Tuning a nanobody against a Bradyrhizobium spike base protein

The target is a Bradyrhizobium spike base protein of the RCAP_Rcc01079 family, or possibly one domain of it. The binding site is a stretch of loop and the strands beside it.

The target sequence: MAPRPGAALRGDTTGIRSAAAVDISSTDATLTNITRGLYVGVSGNVVVQFSDDADSATVTLKNLVAGVWHPIQVQKIIKSGTTATDIVAGY

The starting binder, a 124-residue nanobody: QVQLQESGGGLVQAGGSLRLSCAASEHSDSIGGSGWFRQAPGKEREFVAAIIYGGGSTYYADSVKGRFTISRDNAKRTQYLQMSSLKPEDTAVYYCAAVRRGRNILKESEYTYWGQGTQVTVSS

Backbone model:
């Protein structure tokens, strides 16, 4: 699977320069840009689609630690199965 | 400020086709995608289709998958909604809308720029 446009190049370690809260209370989030990182305020599971994965592929990250930026590049955050809250996407 | 203008709405018989256009008044690097919402009389506005500008990924409501196709011509700053196999339940005012980078393309409340709407009526 080719990487989605907008994913950070390999070896790019620049930090988060912008951010937006992610609201999945009623629907999945399909973000217009690939994240550089994901933050949760309350730990829990997060179901995501990574930048290099197939359009229908998701993975559950169990017990994502709260209060830190996780350096992951995702396109989607799926409502079903996600139990973490206060989710923030970083770019 | 970006302004959006829809065109191409009208009356069409069931089973027919129609192409809507949405032209942007100016280029803006802060826009990450655009799409269409529709509102039938007495109903809440609902998501129809959207396209992400970086890479061209497209998203559709289940009710229109396989019948509608969204596309974009970057040079003309215009996006199109090709509607085929139209049904009476597709009758609605269709709104073009645009969303800033980093926001959820599926969530109506995150769209910043809105057109005035164009009526599509599908007769039996």
């Amino acid at each position: 699977m080719a990487p989605r446009p907008g994913a950070a190049l390999r070896g790019d370690t620049t930090g988060i320069r912008s951010a937006a809260a992610v609201d999945i209370s009623s629907t999945d989030a399909t973000l217009t840009n690939i994240t550089r990182g994901l933050y949760v305020g309350v730990s829990g599971n997060v179901v995501v689609q990574f930048s290099d994965d197939a359009d229908s592929a998701t993975v559950t990250l169990k017990n994502l630690v709260a209060g830190v930026w996780h350096p992951i590049q995702v396109q989607k955050i799926i409502k079903s199965g996600t139990t973490a809250t206060d989710i923030v996407a970083g770019y | 400020q970006v302004q959006l203008q829809e065109s191409g709405g009208g009356l069409v018989q069931a089973g027919g086709s129609l192409r809507l256009s949405c032209a942007a008044s100016e280029h803006s690097d802060s826009i990450g995608g655009s799409g269409w919402f529709r509102q039938a009389p007495g109903k809440e506005r609902e998501f129809v289709a959207a396209i992400i500008y970086g890479g061209g990924s497209t998203y559709y409501a289940d009710s229109v998958k396989g019948r509608f196709t969204i596309s974009r011509d970057n040079a003309k700053r215009t996006q199109y909604l090709q509607m085929s196999s139209l049904k009476p339940e597709d009758t609605a005012v269709y709104y073009c809308a645009a969303v800033r980078r980093g926001r959820n393309i599926l969530k109506e409340s995150e769209y910043t720029y809105w057109g005035q709407g164009t009526q599509v009526t599908v007769s039996s």

All structures and outcomes here are computed from models of the two proteins together, and none is measured. Numbering runs sequentially along each chain, without an antibody scheme.

At the start, the binder's CDR3 loop forms backbone hydrogen bonds from G102 to target T32, N33 and Y91, from R103 to target T32, and from I105 to target T30. Binder K107 makes a salt bridge with target D23, while I52 and Y59 of CDR2 rest on target T32 and T30, respectively. Each round mutates the parent sequence, meaning the best design so far.

How does R101L/R103F/I105V/L106E affect the bound state? Binder R101 grazes target T32 and N33, R103 lies against target A20, I105 covers target T30 and T32, and L106 also meets T30. The modelled complex is greatly destabilised, and the parent sequence stays. No reliable pose emerges, and the loss cannot be assigned to any one mutation.

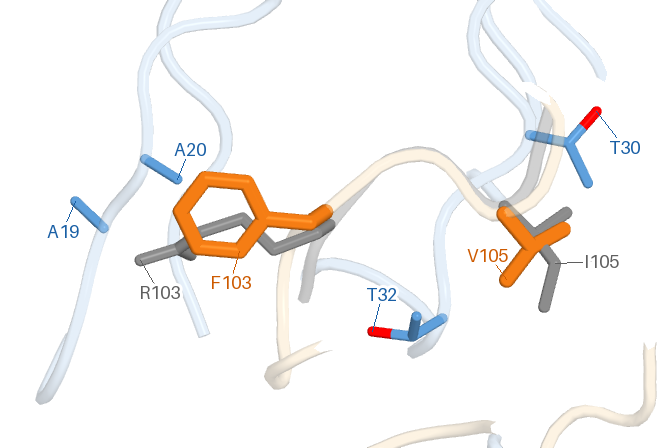
R103F and I105V are shown near target A19, A20, T30 and T32, with old side chains gray, new ones orange and target residues blue. These views use one predicted model apiece and draw its polar contacts as dashes; the discussion ignores those that don't recur across predictions.

Is R101L alone, replacing the arginine that skims target T32 and N33, likely to gain or lose affinity? Likely neither: predicted affinity holds, and the mutation is not kept. Leucine settles against target N33, but binder G102 loses its hydrogen bond to that residue, so the two changes may cancel.

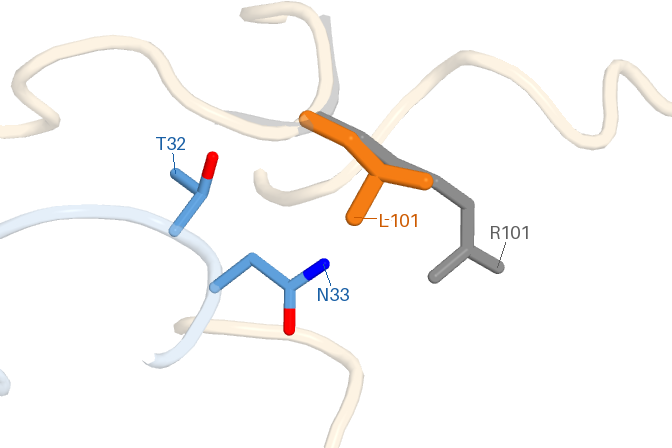
R101L is shown beside target T32 and N33.

Would V99F, at a CDR3 valine that only brushes target T32, be a step backward? Yes, predicted binding worsens sharply, and valine stays. The variant has no dependable placement on the target. A bulky ring near the base of CDR3 may disturb the loop's shape, though the contacts cannot confirm this.

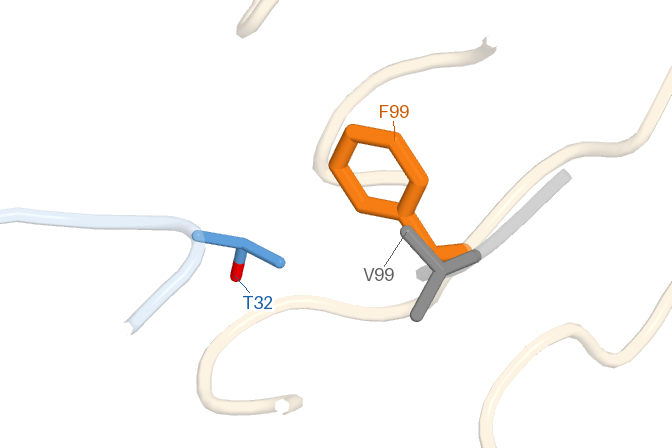
V99F is shown with target T32.

What does R101P/R103F/I105V/K107I do to the bound state? Binder R101 lightly touches target T32 and N33, R103 meets target A20, I105 sits on target T30 and T32, and K107 pairs with target D23. The bound state is predicted to be much less stable, and the set is dropped. No convincing pose is found. Proline restricts the backbone and isoleucine cannot form a salt bridge, but neither effect is isolated here.

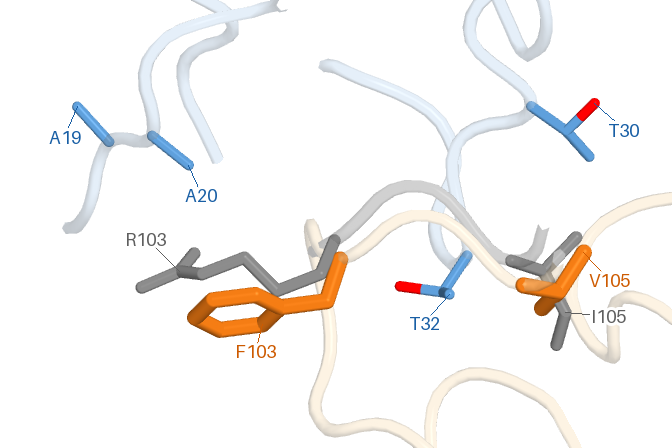
R103F and I105V appear with target A19, A20, T30 and T32.

Should R103F by itself raise or lower affinity? The arginine rests on target A20 and pairs its backbone with that of target T32. Affinity is expected to stay about level, so the parent sequence is unchanged. Phenylalanine keeps both interactions, which suggests that this position does not need a positive charge.

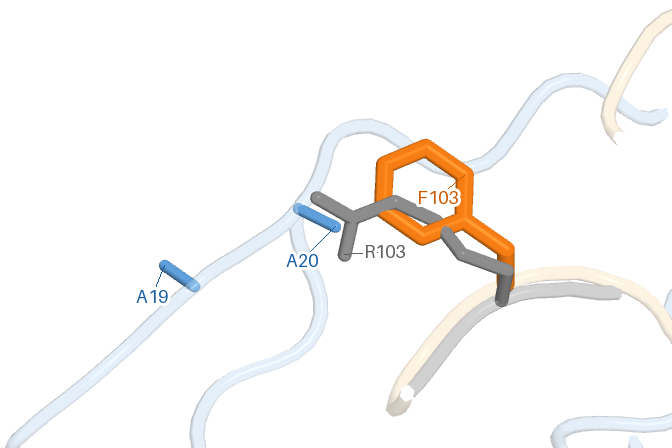
R103F is shown next to target A19 and A20.

Would G54D set the binder back, given that this CDR2 glycine scarcely reaches target P5? No, it is a predicted step forward, and G54D joins the parent sequence. Aspartate makes glancing contact with target P5, G6, T32 and N33. A small polar side chain may suit this edge of the site, although such light contacts explain little by themselves.

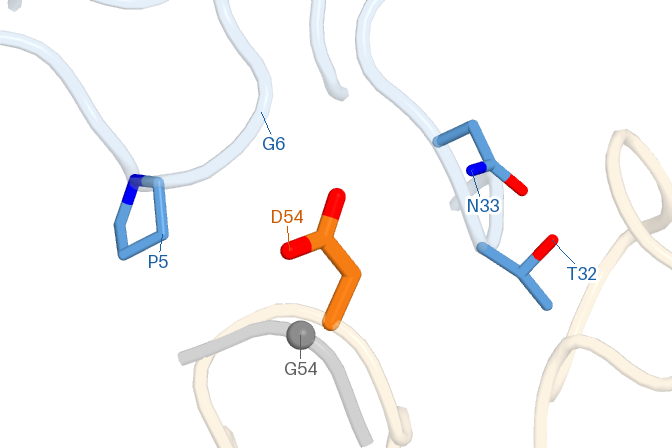
G54D is shown among target P5, G6, T32 and N33.

How does the bound state respond to R103Y, another replacement for the arginine against target A20 and T32? It is stabilised in the model, and R103Y is carried forward alongside G54D. Tyrosine keeps the same packing and backbone hydrogen bond. Since phenylalanine made little difference, the hydroxyl may help, perhaps by suiting a partly exposed position. However, no new hydrogen bond appears, and phenylalanine was tested without G54D.

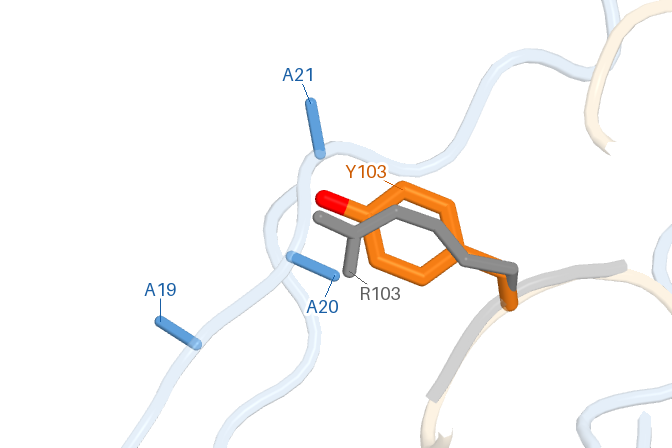
R103Y is shown alongside target A19, A20 and A21.

Is G32A, at a glycine in the binder's CDR1 that just grazes the target's T32, likely to gain or lose affinity? It is predicted to lose affinity, and glycine stays. Alanine does pack against target T32, so more contact is not automatically better. Its methyl group may crowd the site or restrict a backbone shape that glycine allows.

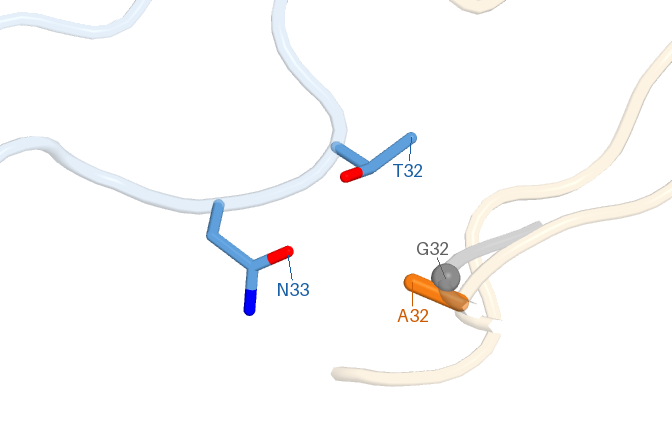
Binder mutation G32A is shown with target T32 and N33.

Is L106Q, replacing the leucine that leans on target T30, a step backward? Yes, computed binding is far worse, and leucine remains. Glutamine forms a hydrogen bond to target T30, but the packing is lost. In this parent sequence, that bond may not repay the cost of taking a polar amide out of water.

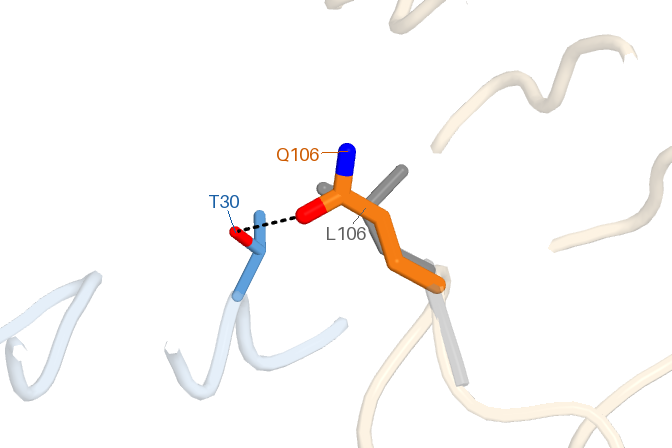
L106Q is shown beside target T30.

What is the impact of K107V, which replaces the lysine salt-bridged to target D23? The modelled bound state is strongly destabilised, and the mutation is discarded. Valine makes only faint contact with target T27. It probably gives up the charge pairing while being too short to offer useful packing in exchange.

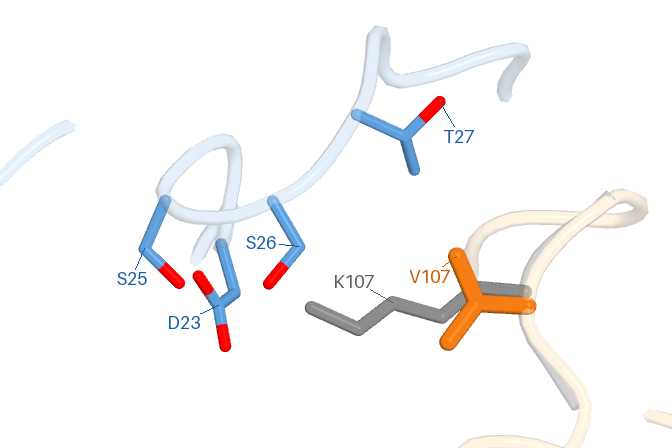
K107V is shown with target D23, S25, S26 and T27.

Does I105T stand to gain or lose affinity? The isoleucine lies across target T30 and T32 and shares a backbone hydrogen bond with T30. A large loss is predicted, so isoleucine stays. Threonine keeps that bond and adds another to the backbone of target T30, while binder K107 gains packing on target D23 and a hydrogen bond to target S26. Yet the packing against both target threonines disappears, suggesting that nonpolar contact matters more here than the added bonds.

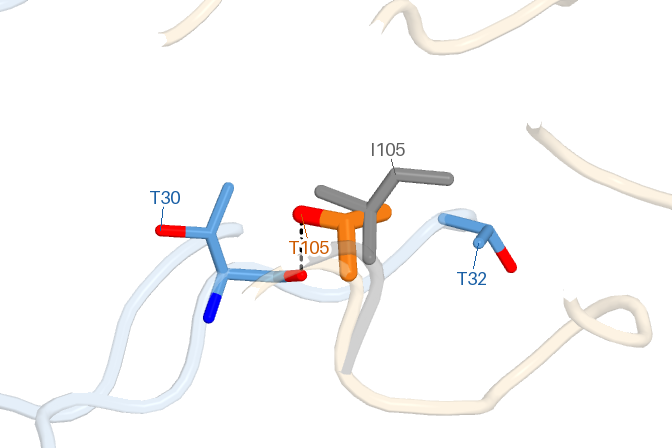
I105T is shown against target T30 and T32.

Would R101L/G102F/N104Y/K107T be a setback? Binder R101 now rests on target N33, G102 bonds to target T32, N33 and Y91, and K107 pairs with target D23. Binder N104 hydrogen-bonds to the backbone of target D28 and T30 and touches target A29. Yes, predicted binding falls steeply, and the parent sequence stands. There is no trustworthy pose to inspect, but large rings at binder positions 102 and 104 could disrupt the close fit that those hydrogen bonds need.

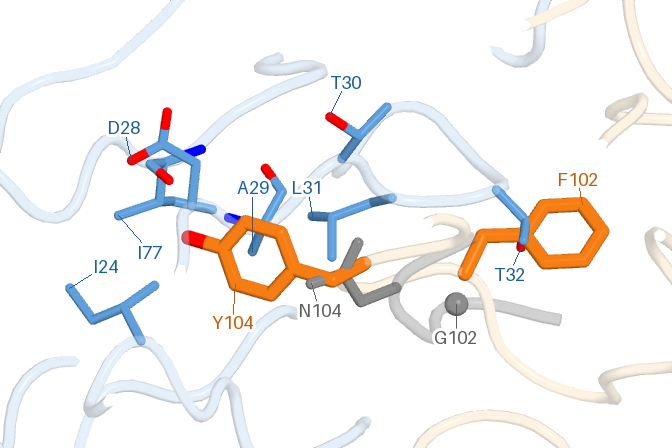
G102F and N104Y are laid onto the parent sequence's pose, near target D28, A29, T30, L31 and T32.

How does I52S/L106Q/K107L/E110D change the bound state? Binder I52 meets target T32, L106 meets target T30, K107 holds the salt bridge to target D23, and E110 skims that same aspartate. The predicted complex is stabilised, and all four mutations enter the parent sequence.

Binder S52 still contacts target T32. Binder Q106 hydrogen-bonds to target T27 and T30 and packs against target D28 and T30, while L107 lies on target D23 and T27. Binder D110 has no lasting target contact, and G102 loses its bond to target N33. L106Q fared badly alone, so its effect appears to depend on context. Leucine at 107 reaches further than valine and may help seat the glutamine, but no single mutation can take the credit.

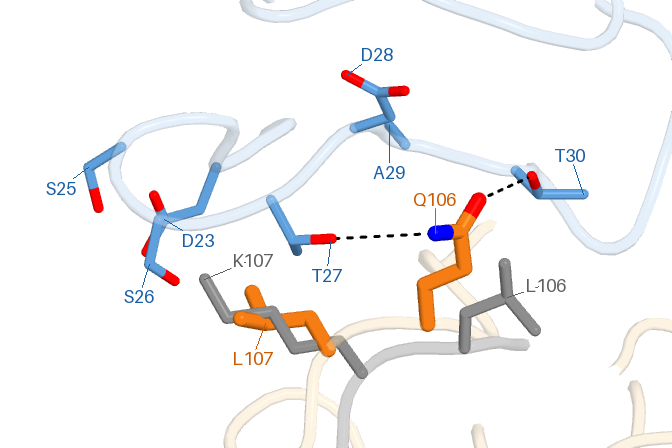
K107L and L106Q are shown along target D23, S25, S26, T27, D28, A29 and T30.

Is affinity likely to rise or fall with D54S, now that the aspartate hydrogen-bonds to target N33? Probably neither: computed affinity is about the same, and D54 is retained. Serine only brushes target P5, G6, T32 and N33. Neither the negative charge nor that hydrogen bond seems essential in this setting.

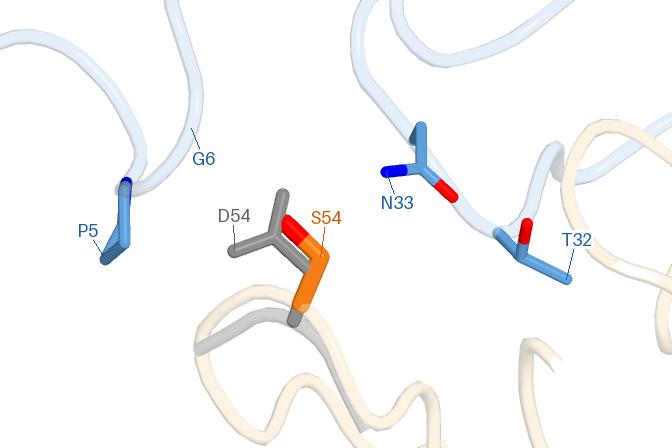
D54S is shown among target P5, G6, T32 and N33.

Would S52T/R101H/Y103L/N104G move the binder backward? Binder S52 touches target T32, R101 touches target N33, Y103 engages target A20 and T32, and N104 contacts target D28, A29 and T30. Yes, modelled binding becomes much weaker, and none of these mutations is kept. The binder's placement is uncertain. Losing the asparagine's hydrogen bonds is a plausible cause, though the other mutations may contribute.

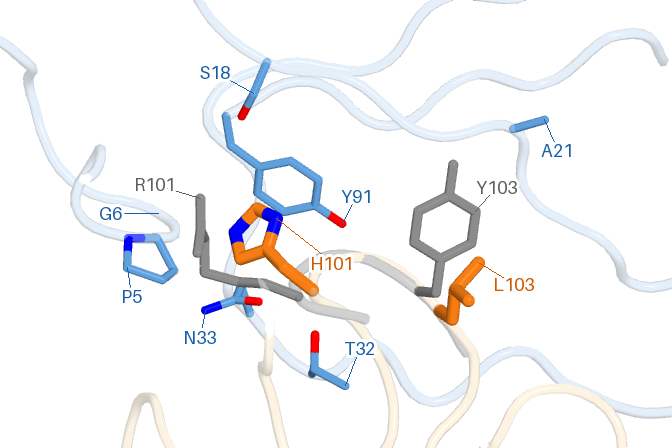
Y103L and R101H are shown with target P5, G6, S18, A21, T32, N33 and Y91.

What happens to the bound state with Y103F/N104S/Q106D/D110F? Binder Y103 contacts target A20 and T32, N104 and Q106 bond along the target loop from T27 to T30, and D110 has no regular partner. The prediction is severe destabilisation, leaving the parent sequence in place. No well-defined pose results. Serine may be too short to replace asparagine, and aspartate at 106 may be repelled by target D28, but neither idea is tested separately.

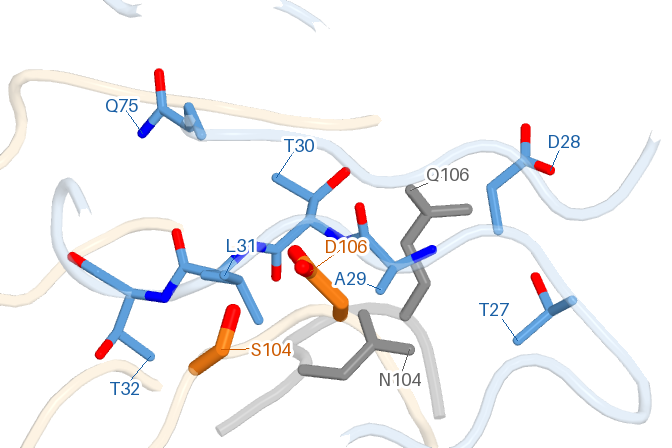
Q106D and N104S are overlaid on the parent sequence's pose, with target T27 through T32 and Q75.

Is G102D likely to gain or lose affinity, at a glycine whose backbone bonds to target T32 and Y91? It is expected to lose a great deal, and glycine stays. The model cannot place this variant with confidence. The position may have no room for a charged side chain, or may need a backbone bend that glycine adopts most easily.

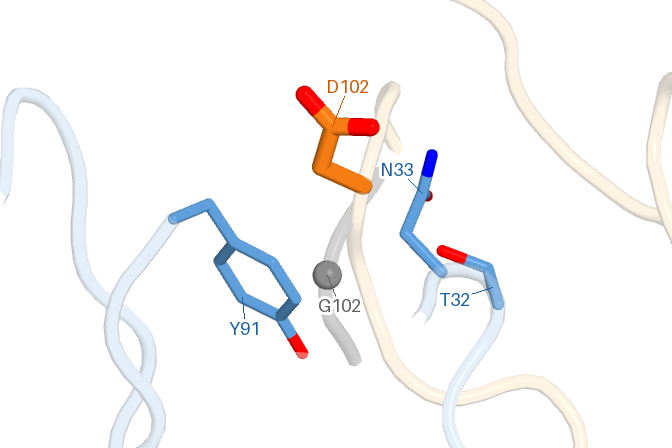
G102D is laid onto the parent sequence's pose beside target T32, N33 and Y91.

The best design overall carries I52S/G54D/R103Y/L106Q/K107L/E110D. It is predicted to bind far better than the starting nanobody, with a confidently modelled interface.

Its sequence: QVQLQESGGGLVQAGGSLRLSCAASEHSDSIGGSGWFRQAPGKEREFVAAISYDGGSTYYADSVKGRFTISRDNAKRTQYLQMSSLKPEDTAVYYCAAVRRGYNIQLESDYTYWGQGTQVTVSS

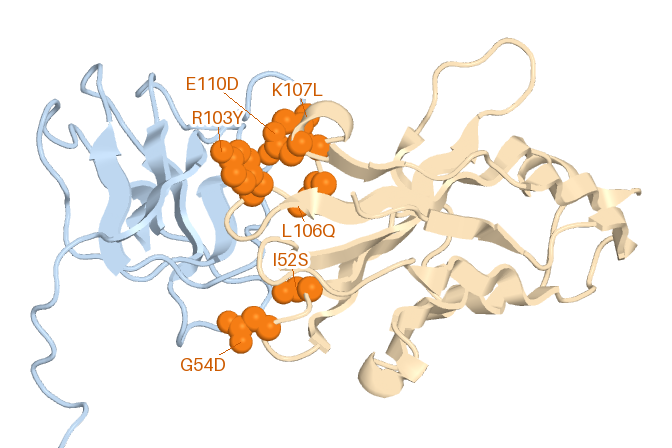
The whole final complex is shown with the target pale blue, the binder pale orange and the side chains that differ from the start as orange spheres.

Against this target, the predictions favor a CDR3 that follows the target loop from D23 to N33, with binder positions 102 to 107 carrying the interface. They favor glycine at 102 for close backbone bonding, tyrosine at 103 over target A20, and nonpolar isoleucine at 105 across target T30 and T32. Asparagine at 104 bonds to the target backbone and looks worth keeping, although it was never mutated alone.

Binder positions 106 and 107 are best considered together. The preferred design pairs a hydrogen-bonding glutamine with a packing leucine, in the company of S52 and D110, whereas glutamine introduced alone is strongly disfavored. In the binder's CDR2, S52 and Y59 support the contact with target T32 and T30, and a small polar residue, aspartate or serine, suits position 54.

The predictions argue against aspartate at binder position 102, threonine at 105, valine at 107, a bulky phenylalanine at 99 and even alanine at 32. They also discourage giving up packing on target T30 merely to gain a hydrogen bond.